# Fitting a nanobody to a Brevibacillus nucleotidyltransferase domain

A phenylalanine on a β-strand is the landmark of this site on a nucleotidyltransferase domain-containing protein from Brevibacillus. Other aromatic side chains and several charged ones lie around it. All structures and outcomes here are computed predictions, not laboratory measurements.

Target sequence: MHRQSIMNRIEQDLLKDSNILSVFYGGSIGNQNTDLHSDIDLRIVVKDEFYEEYLALKKQRAKNWGNVLFYEDDPLANYSVAHFSSFIKVDSFYYRAEDMQPSMVTS

Starting nanobody: EVQLVESGGGLVQAGESLRLSCAASGSISSATVSGWYRQPPGKQREGVAAIYRSGTTGYAESVKGRFAISKANAKNTVYLQMNSLRPEDTAVYYCKVEKRRRDYWGQGTQVTVSS

Backbone model:
């Protein structure tokens, strides 16, 4: 399964969810070593009142995007890492809207 | 830092077997995943096999049932047993270990399978 195929499934899953305010790719998706099975760095901004529910279900959510062989789980973390059968790794980070920082101005 | 050195490649006839070894300079017991990739002539590097910290294994569809990945934590070594080799398995094989969110790669070993 290609990286683009997983990205398409991510977008189909997340962009129709009315409790998700924003989805974007973070980190250096272009910071690729020579490995063509690049990681996806996924950032998910959730309505404040749904944040804890989405964190509790982050492992189940990743299963919507493909066949997961291994899941790096930390139940207290705001992120998870799913390893797919296509040798693609997806890092998912969950934020509340109040956790987001303006890009250049914080005070 | 982890240094990885592959060995066991060579020239074999179709239908024969080879066993690749990847010796790591440090512990691999805590590695999130250890695996093998290959780059066929004129093609992009592709995943072949992976073994995760949980013991779960994964394989490319083209090698399922013929290849087996394993690791020996006491020897800091990852193995790839390659059975029933085919000419299309010809490639440079690379070992990869992911530890603490960093990828470490070997320099590769050539496997050539003649008909």
């Amino acid at each position: 399964m290609h990286r683009q195929s997983i990205m398409n499934r991510i977008e189909q899953d997340l962009l129709k969810d009315s409790n998700i305010l924003s989805v974007f790719y973070g980190g250096s998706i272009g910071n690729q070593n020579t490995d063509l099975h690049s990681d996806i760095d996924l950032r998910i901004v959730v309505k404040d009142e749904f944040y804890e529910e989405y964190l509790a279900l982050k492992k189940q959510r990743a299963k919507n995007w493909g066949n997961v062989l291994f899941y790096e789980d930390d139940p207290l973390a705001n992120y998870s890492v799913a390893h797919f059968s296509s040798f693609i790794k997806v890092d998912s980070f969950y934020y509340r809207a109040e956790d987001m920082q303006p890009s250049m101005v914080t005070s | 830092e982890v240094q990885l050195v592959e060995s066991g490649g060579g020239l074999v006839q179709a239908g024969e077997s080879l066993r690749l070894s990847c010796a790591a300079s440090g512990s691999i017991s805590s590695a999130t995943v250890s695996g093998w990739y290959r780059q066929p002539p004129g093609k992009q590097r592709e995943g072949v096999a992976a073994i995760y910290r949980s013991g779960t294994t994964g394989y490319a569809e083209s090698v399922k049932g013929r290849f087996a990945i394993s690791k020996a934590n006491a020897k800091n070594t990852v193995y790839l047993q390659m059975n029933s080799l085919r000419p299309e398995d010809t490639a440079v094989y690379y070992c990869k270990v992911e530890k603490r969110r960093r990828d470490y790669w070997g320099q590769g070993t050539q496997v050539t399978v003649s008909s």

Residues are numbered sequentially along each chain, without an antibody numbering scheme. Every replacement is in the nanobody, and each mutant is built on and compared with the baseline, the best design so far.

## CDR2 and the aromatic strands

Does Y52K tend to improve or spoil binding? The prediction is that it spoils it. Y52 in CDR2 rests against target L69, F70 and H83, whereas the lysine mutant has no reliable pose. A flexible, charged chain is probably a poor substitute for a ring on this largely nonpolar surface.

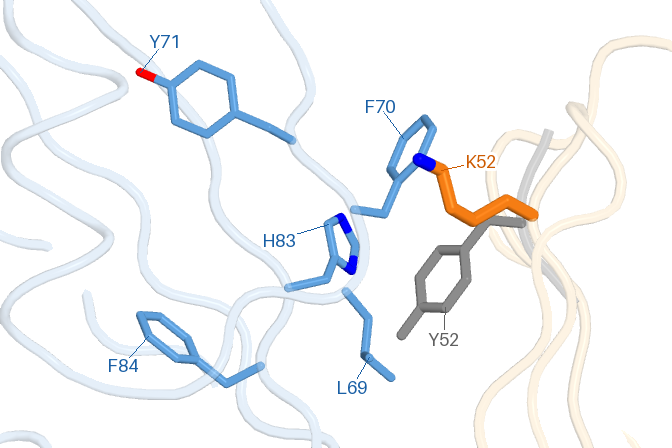
Y52K overlaid on the baseline pose, with the old side chain gray, the new one orange, and target residues including L69, F70 and H83 blue. Only one of the repeated predictions is pictured each time, with dashes for its possible hydrogen bonds; the description keeps to bonds found in a majority of the models.

Is S54K with D103S harmful or helpful? Harmful, the model suggests. S54 in CDR2 lies against target F70, while D103 in CDR3 has no stable partner. The mutant cannot be placed with confidence. Both replacements make the nanobody more positive, but neither can be blamed individually.

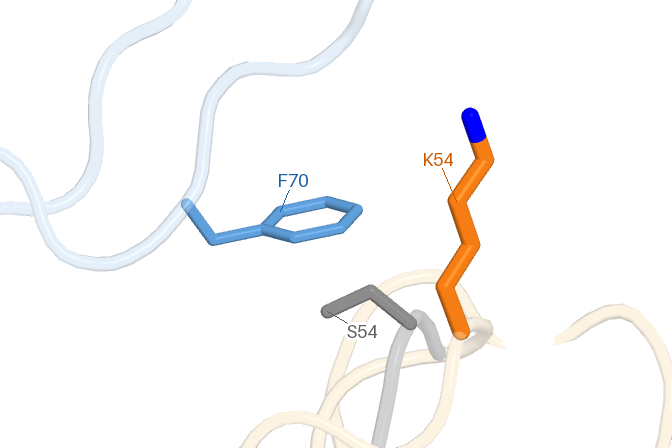
S54K beside target F70.

Is G58F likely to strengthen binding? No, it is predicted to weaken it. G58 in CDR2 only grazes target L69 and F87, and with phenylalanine no convincing pose emerges. The ring may lack room, or the backbone may need glycine's flexibility.

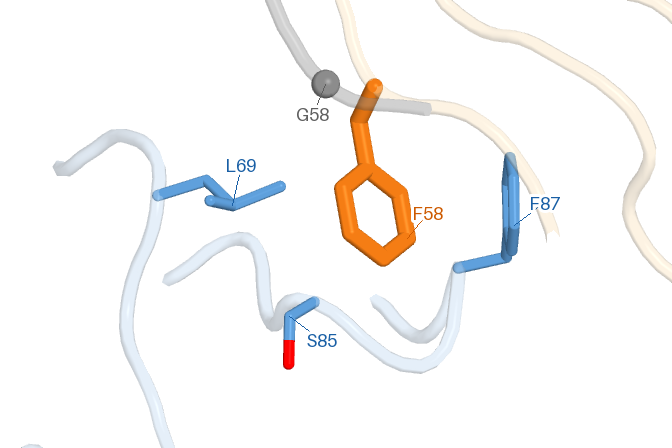
G58F near target L69, S85 and F87.

Would S54D improve or spoil binding? It is expected to improve it, and this mutant becomes the baseline. Aspartate lies against target F70 just as serine does, so the contacts leave the gain unexplained. A short, negative side chain may suit the loop or its wider electrostatic surroundings.

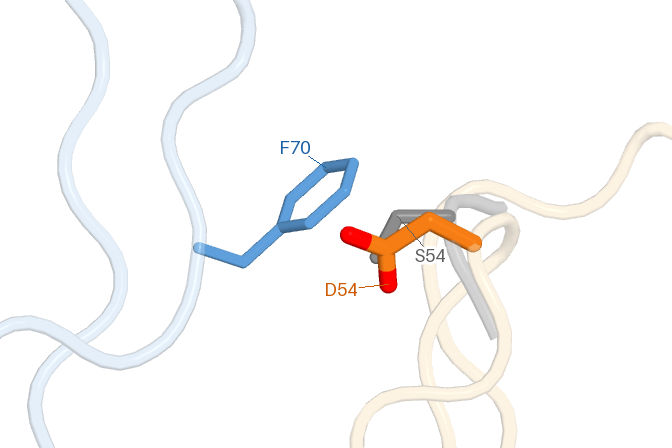
S54D beside target F70.

## CDR3, CDR1 and the charged residues

Is R102K harmful or helpful? Neither, in the prediction, so the baseline stays. R102 in CDR3 leans on target D35, while lysine makes a backbone hydrogen bond to target H37 instead. Nanobody E98 also stops packing against target K89. The positive charge is preserved, and the contact changes may roughly cancel.

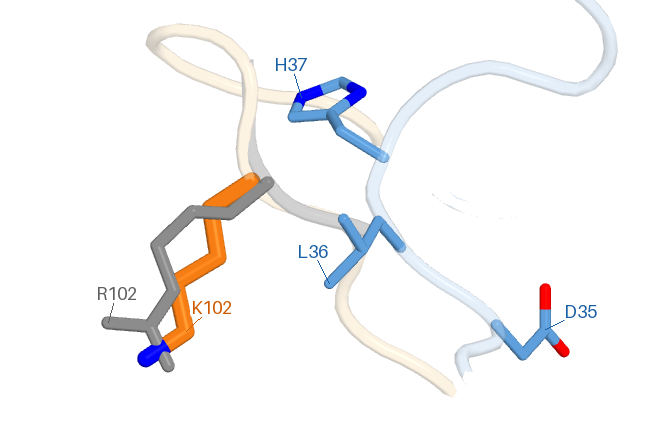
R102K near target D35, L36 and H37.

Are Y59F and E98R likely to strengthen binding? No, predicted binding is far weaker, and the pose shifts. Position 59 in CDR2 skims target F87 with either ring. E98 in CDR3 forms a salt bridge with target K89 but sits near the like-charged target E72. Arginine reverses this, bridging to E72 and approaching the positive K89. One attraction and one repulsion remain, so that exchange alone does not explain the drop.

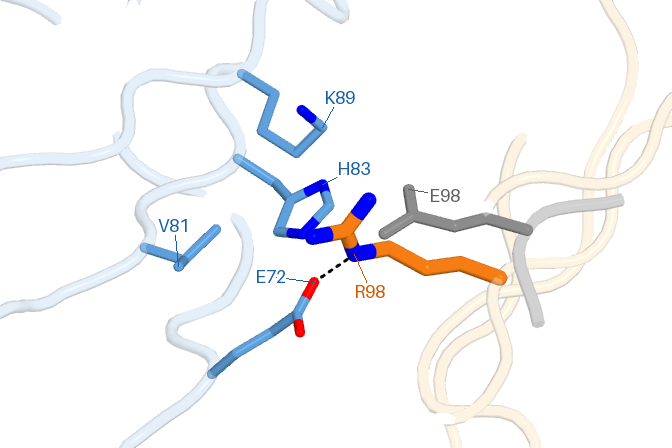
E98R among target E72, H83 and K89.

Do T32A and E98R together improve or spoil binding? They spoil it badly in the model, leaving no trustworthy pose. Alanine trims a CDR1 threonine that touches target F70 and E72, while arginine displaces the glutamate paired with target K89. Disturbing both neighbors of E72 may be too much for this baseline.

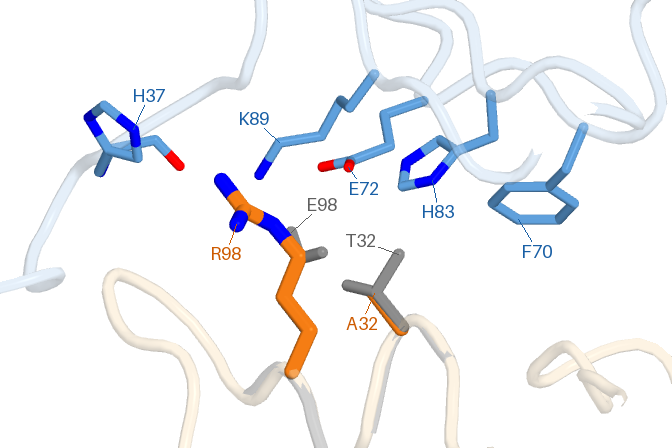
E98R and T32A overlaid on the baseline pose, near target F70, E72 and K89.

Is T32N with E98D harmful or helpful? Apparently neither for predicted binding, and the baseline stands. N32 keeps threonine's contacts with target F70 and E72 and adds a hydrogen bond to E72. The shorter D98 stops packing against target K89 but retains the salt bridge, still near E72. The chemistry is largely conserved.

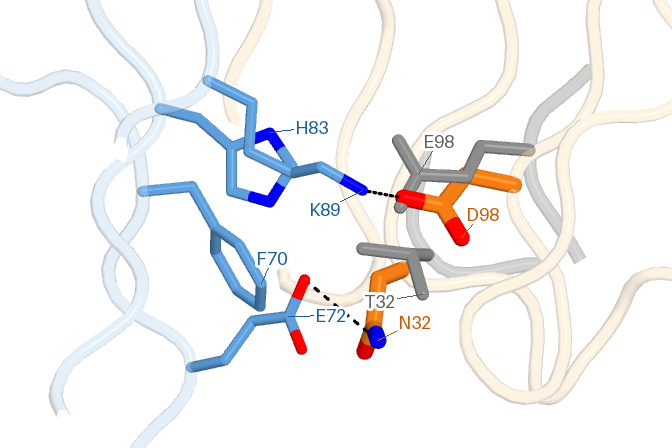
E98D and T32N near target F70, E72 and K89.

Are T32S and D54S likely to strengthen binding? No, they are predicted to weaken it greatly. Lacking threonine's methyl group, S32 loses target F70, though it hydrogen-bonds to target E72. S54 still touches F70. Undoing the favorable S54D probably contributes, but the shares cannot be separated.

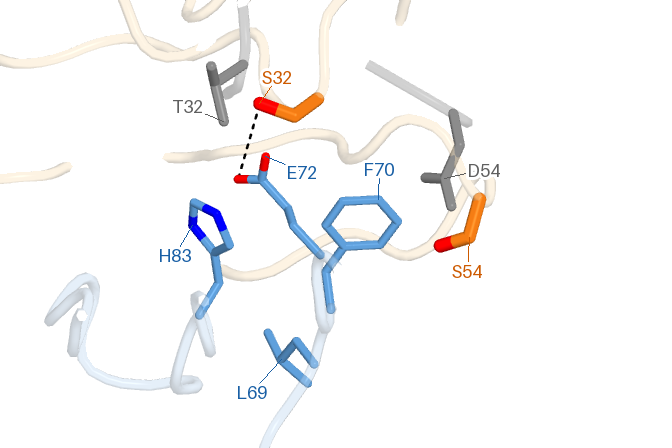
T32S and D54S near target L69, F70 and E72.

## Across the strand face

Does T32A with A50N improve or spoil binding? The model has it improving, and the pair enters the baseline. A32 gives up target F70 and keeps target E72, so touching F70 from here seems dispensable. In CDR2, N50 meets target F87 as alanine does. Its larger amide may fill that space better, though neither replacement is tested alone.

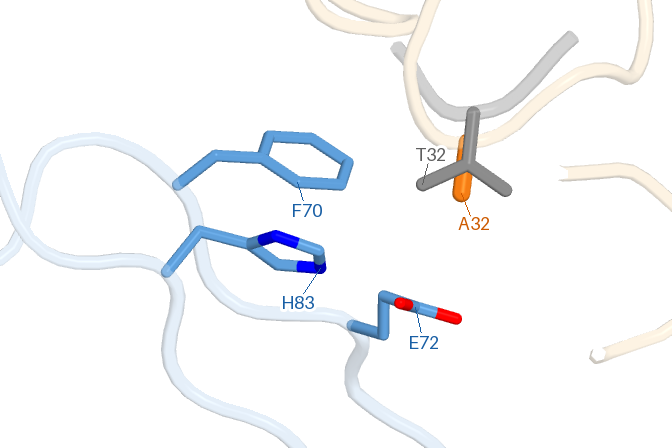
T32A near target F70, E72 and H83.

Is the combination of R53D, Y59F and E98R harmful or helpful? Helpful, by prediction, and all three are carried forward. In CDR2, D53 keeps arginine's contact with target F70, and F59 still brushes target F87. R98 trades glutamate's salt bridge with target K89 for one with target E72, packing against both.

Y59F and E98R fare very poorly as a pair on the earlier baseline, so context matters. R53D may offset the added positive charge, but A32 and N50 are now present too, and no single replacement earns the credit.

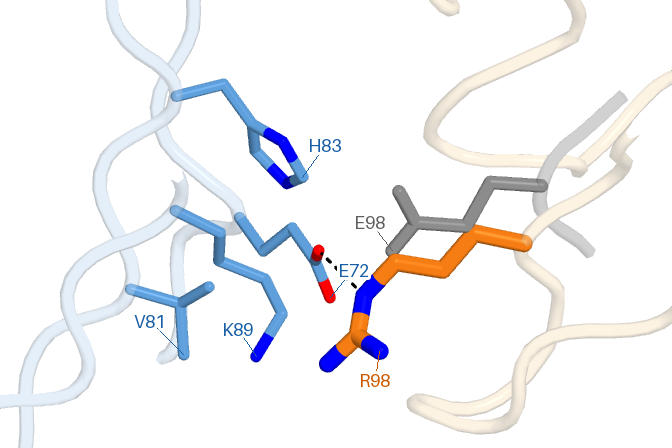
E98R among target E72, V81, H83 and K89.

Are Y52V and R98Y likely to strengthen binding? No, the computed result is far worse. V52 keeps target L69 and F70 but loses target H83. Y98 touches target E72, H83 and K89, with a hydrogen bond to E72 in place of the salt bridge. As the pose shifts, nanobody A32 moves from E72 to F70, and V33 and Y37 gain packing, but D53 and D54 leave F70. The new contacts apparently do not repay the losses.

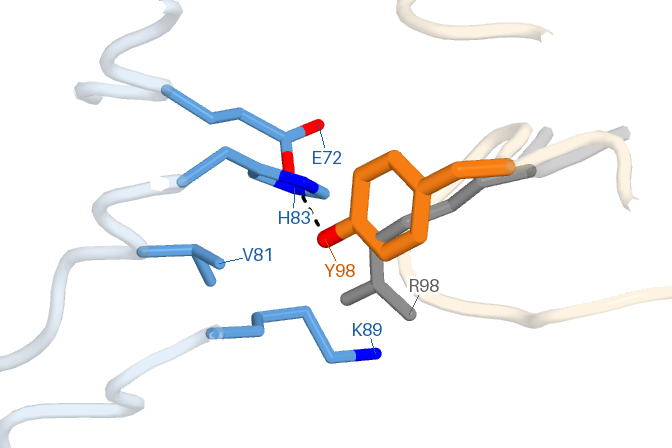
R98Y among target E72, H83 and K89.

Do V33S, T57L and K96H improve or spoil binding? They seem to do neither in the model and are not kept. In CDR1, the smaller S33 loosens valine's contact with target H83, while position 57 in CDR2 stays at the fringe of target L69. H96 in CDR3 loses lysine's salt bridge to target D35. New bridges from nanobody R101 to target D91 and nanobody D103 to target K89 may compensate.

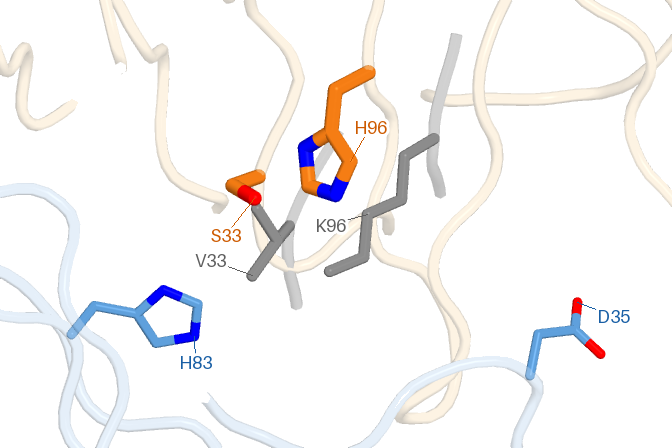
V33S and K96H with target H83 and D35.

Are N50S, Y52F and F59L harmful or helpful? Very harmful, according to the prediction, which finds no dependable pose. Positions 50 and 59, both near target F87, shrink, and the ring against target L69, F70 and H83 loses its hydroxyl. These modest changes may jointly loosen CDR2, but the hydroxyl's own role remains unknown.

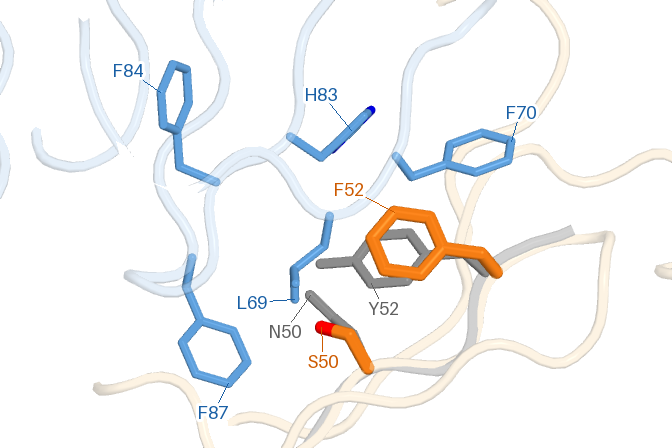
Y52F and N50S overlaid on the baseline pose, near target L69, F70, H83 and F87.

## Around the CDR1 and CDR3 loops

Is K99R likely to strengthen binding? No, it is predicted to be neutral and is set aside. Neither positive side chain at this CDR3 position holds a lasting target contact. Nanobody Y37 gains packing against target F87, to no clear benefit.

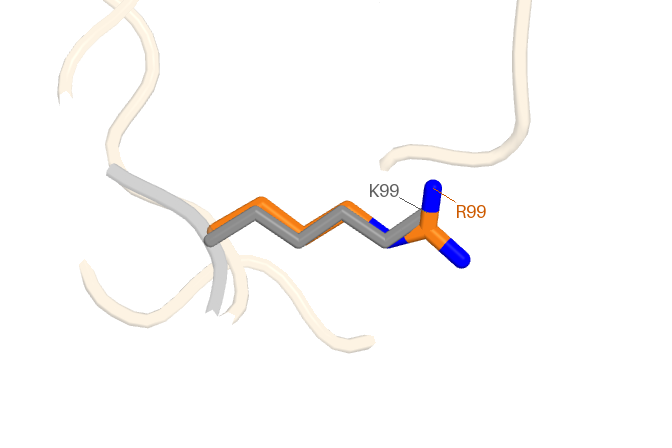
K99R, with no target residue close enough to draw.

Would S34A improve or spoil binding? Neither is expected, and the baseline is unchanged. This CDR1 position makes no consistent target contact with or without its hydroxyl. Elsewhere, nanobody Y37 meets target F87 and nanobody R101 bridges to target D91, with little net effect.

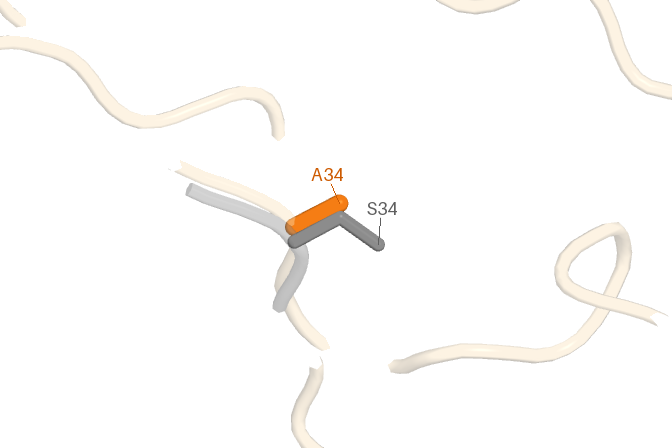
S34A, with no target residue close enough to draw.

Is A32I with Y52L harmful or helpful? Strongly harmful in the model, where the nanobody adopts a different pose. Position 32 leaves target E72 for N78 and Y95. Position 52 leaves target L69, F70 and H83 for F24, Y95 and M104. Extra bulk at 32 and the missing ring at 52 may both undermine the original fit.

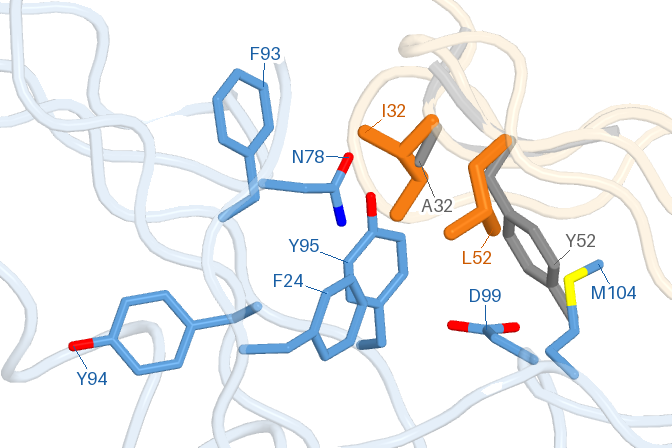
Y52L and A32I near target F24, N78, Y95 and M104, with the baseline nanobody overlaid on the mutant's pose.

## What the site favors

The best design carries T32A, A50N, R53D, S54D, Y59F and E98R. It is predicted to bind far better than the starting nanobody, with moderate confidence in the interface.

Final nanobody: EVQLVESGGGLVQAGESLRLSCAASGSISSAAVSGWYRQPPGKQREGVANIYDDGTTGFAESVKGRFAISKANAKNTVYLQMNSLRPEDTAVYYCKVRKRRRDYWGQGTQVTVSS

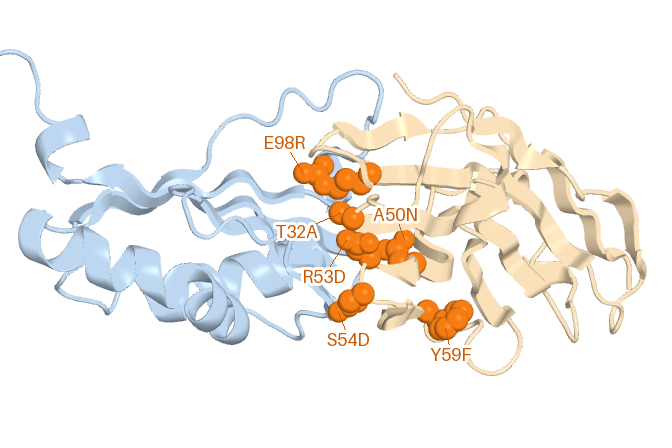
The final complex, with the target pale blue, the nanobody pale orange and side chains that differ from the start as orange spheres.

The predictions favor a CDR2 spread across the target's aromatic strands. Tyrosine at nanobody position 52 spans target L69, F70 and H83, and every mutant replacing it fares worse, although only lysine is tested alone. Aspartate at 54, beside target F70, is the one isolated gain. The favored combination also has aspartate at 53, asparagine at 50 against target F87, and a small alanine at 32 against target E72.

In CDR3, the predictions favor a charged residue at 98, between target E72 and K89. Glutamate and aspartate perform comparably in the designs that test them, while arginine appears beneficial only with the final set of accompanying replacements. Nanobody K96 and W105 meet target D35, and R101 meets target Y79, though the K96 salt bridge seems replaceable. Positions 34, 99 and 102 tolerate conservative changes.

The predictions argue against removing the tyrosine at 52, placing a bulky ring at 58, making positions 54 and 103 more positive together, or reversing the charge at 98 without regard to the rest of the interface.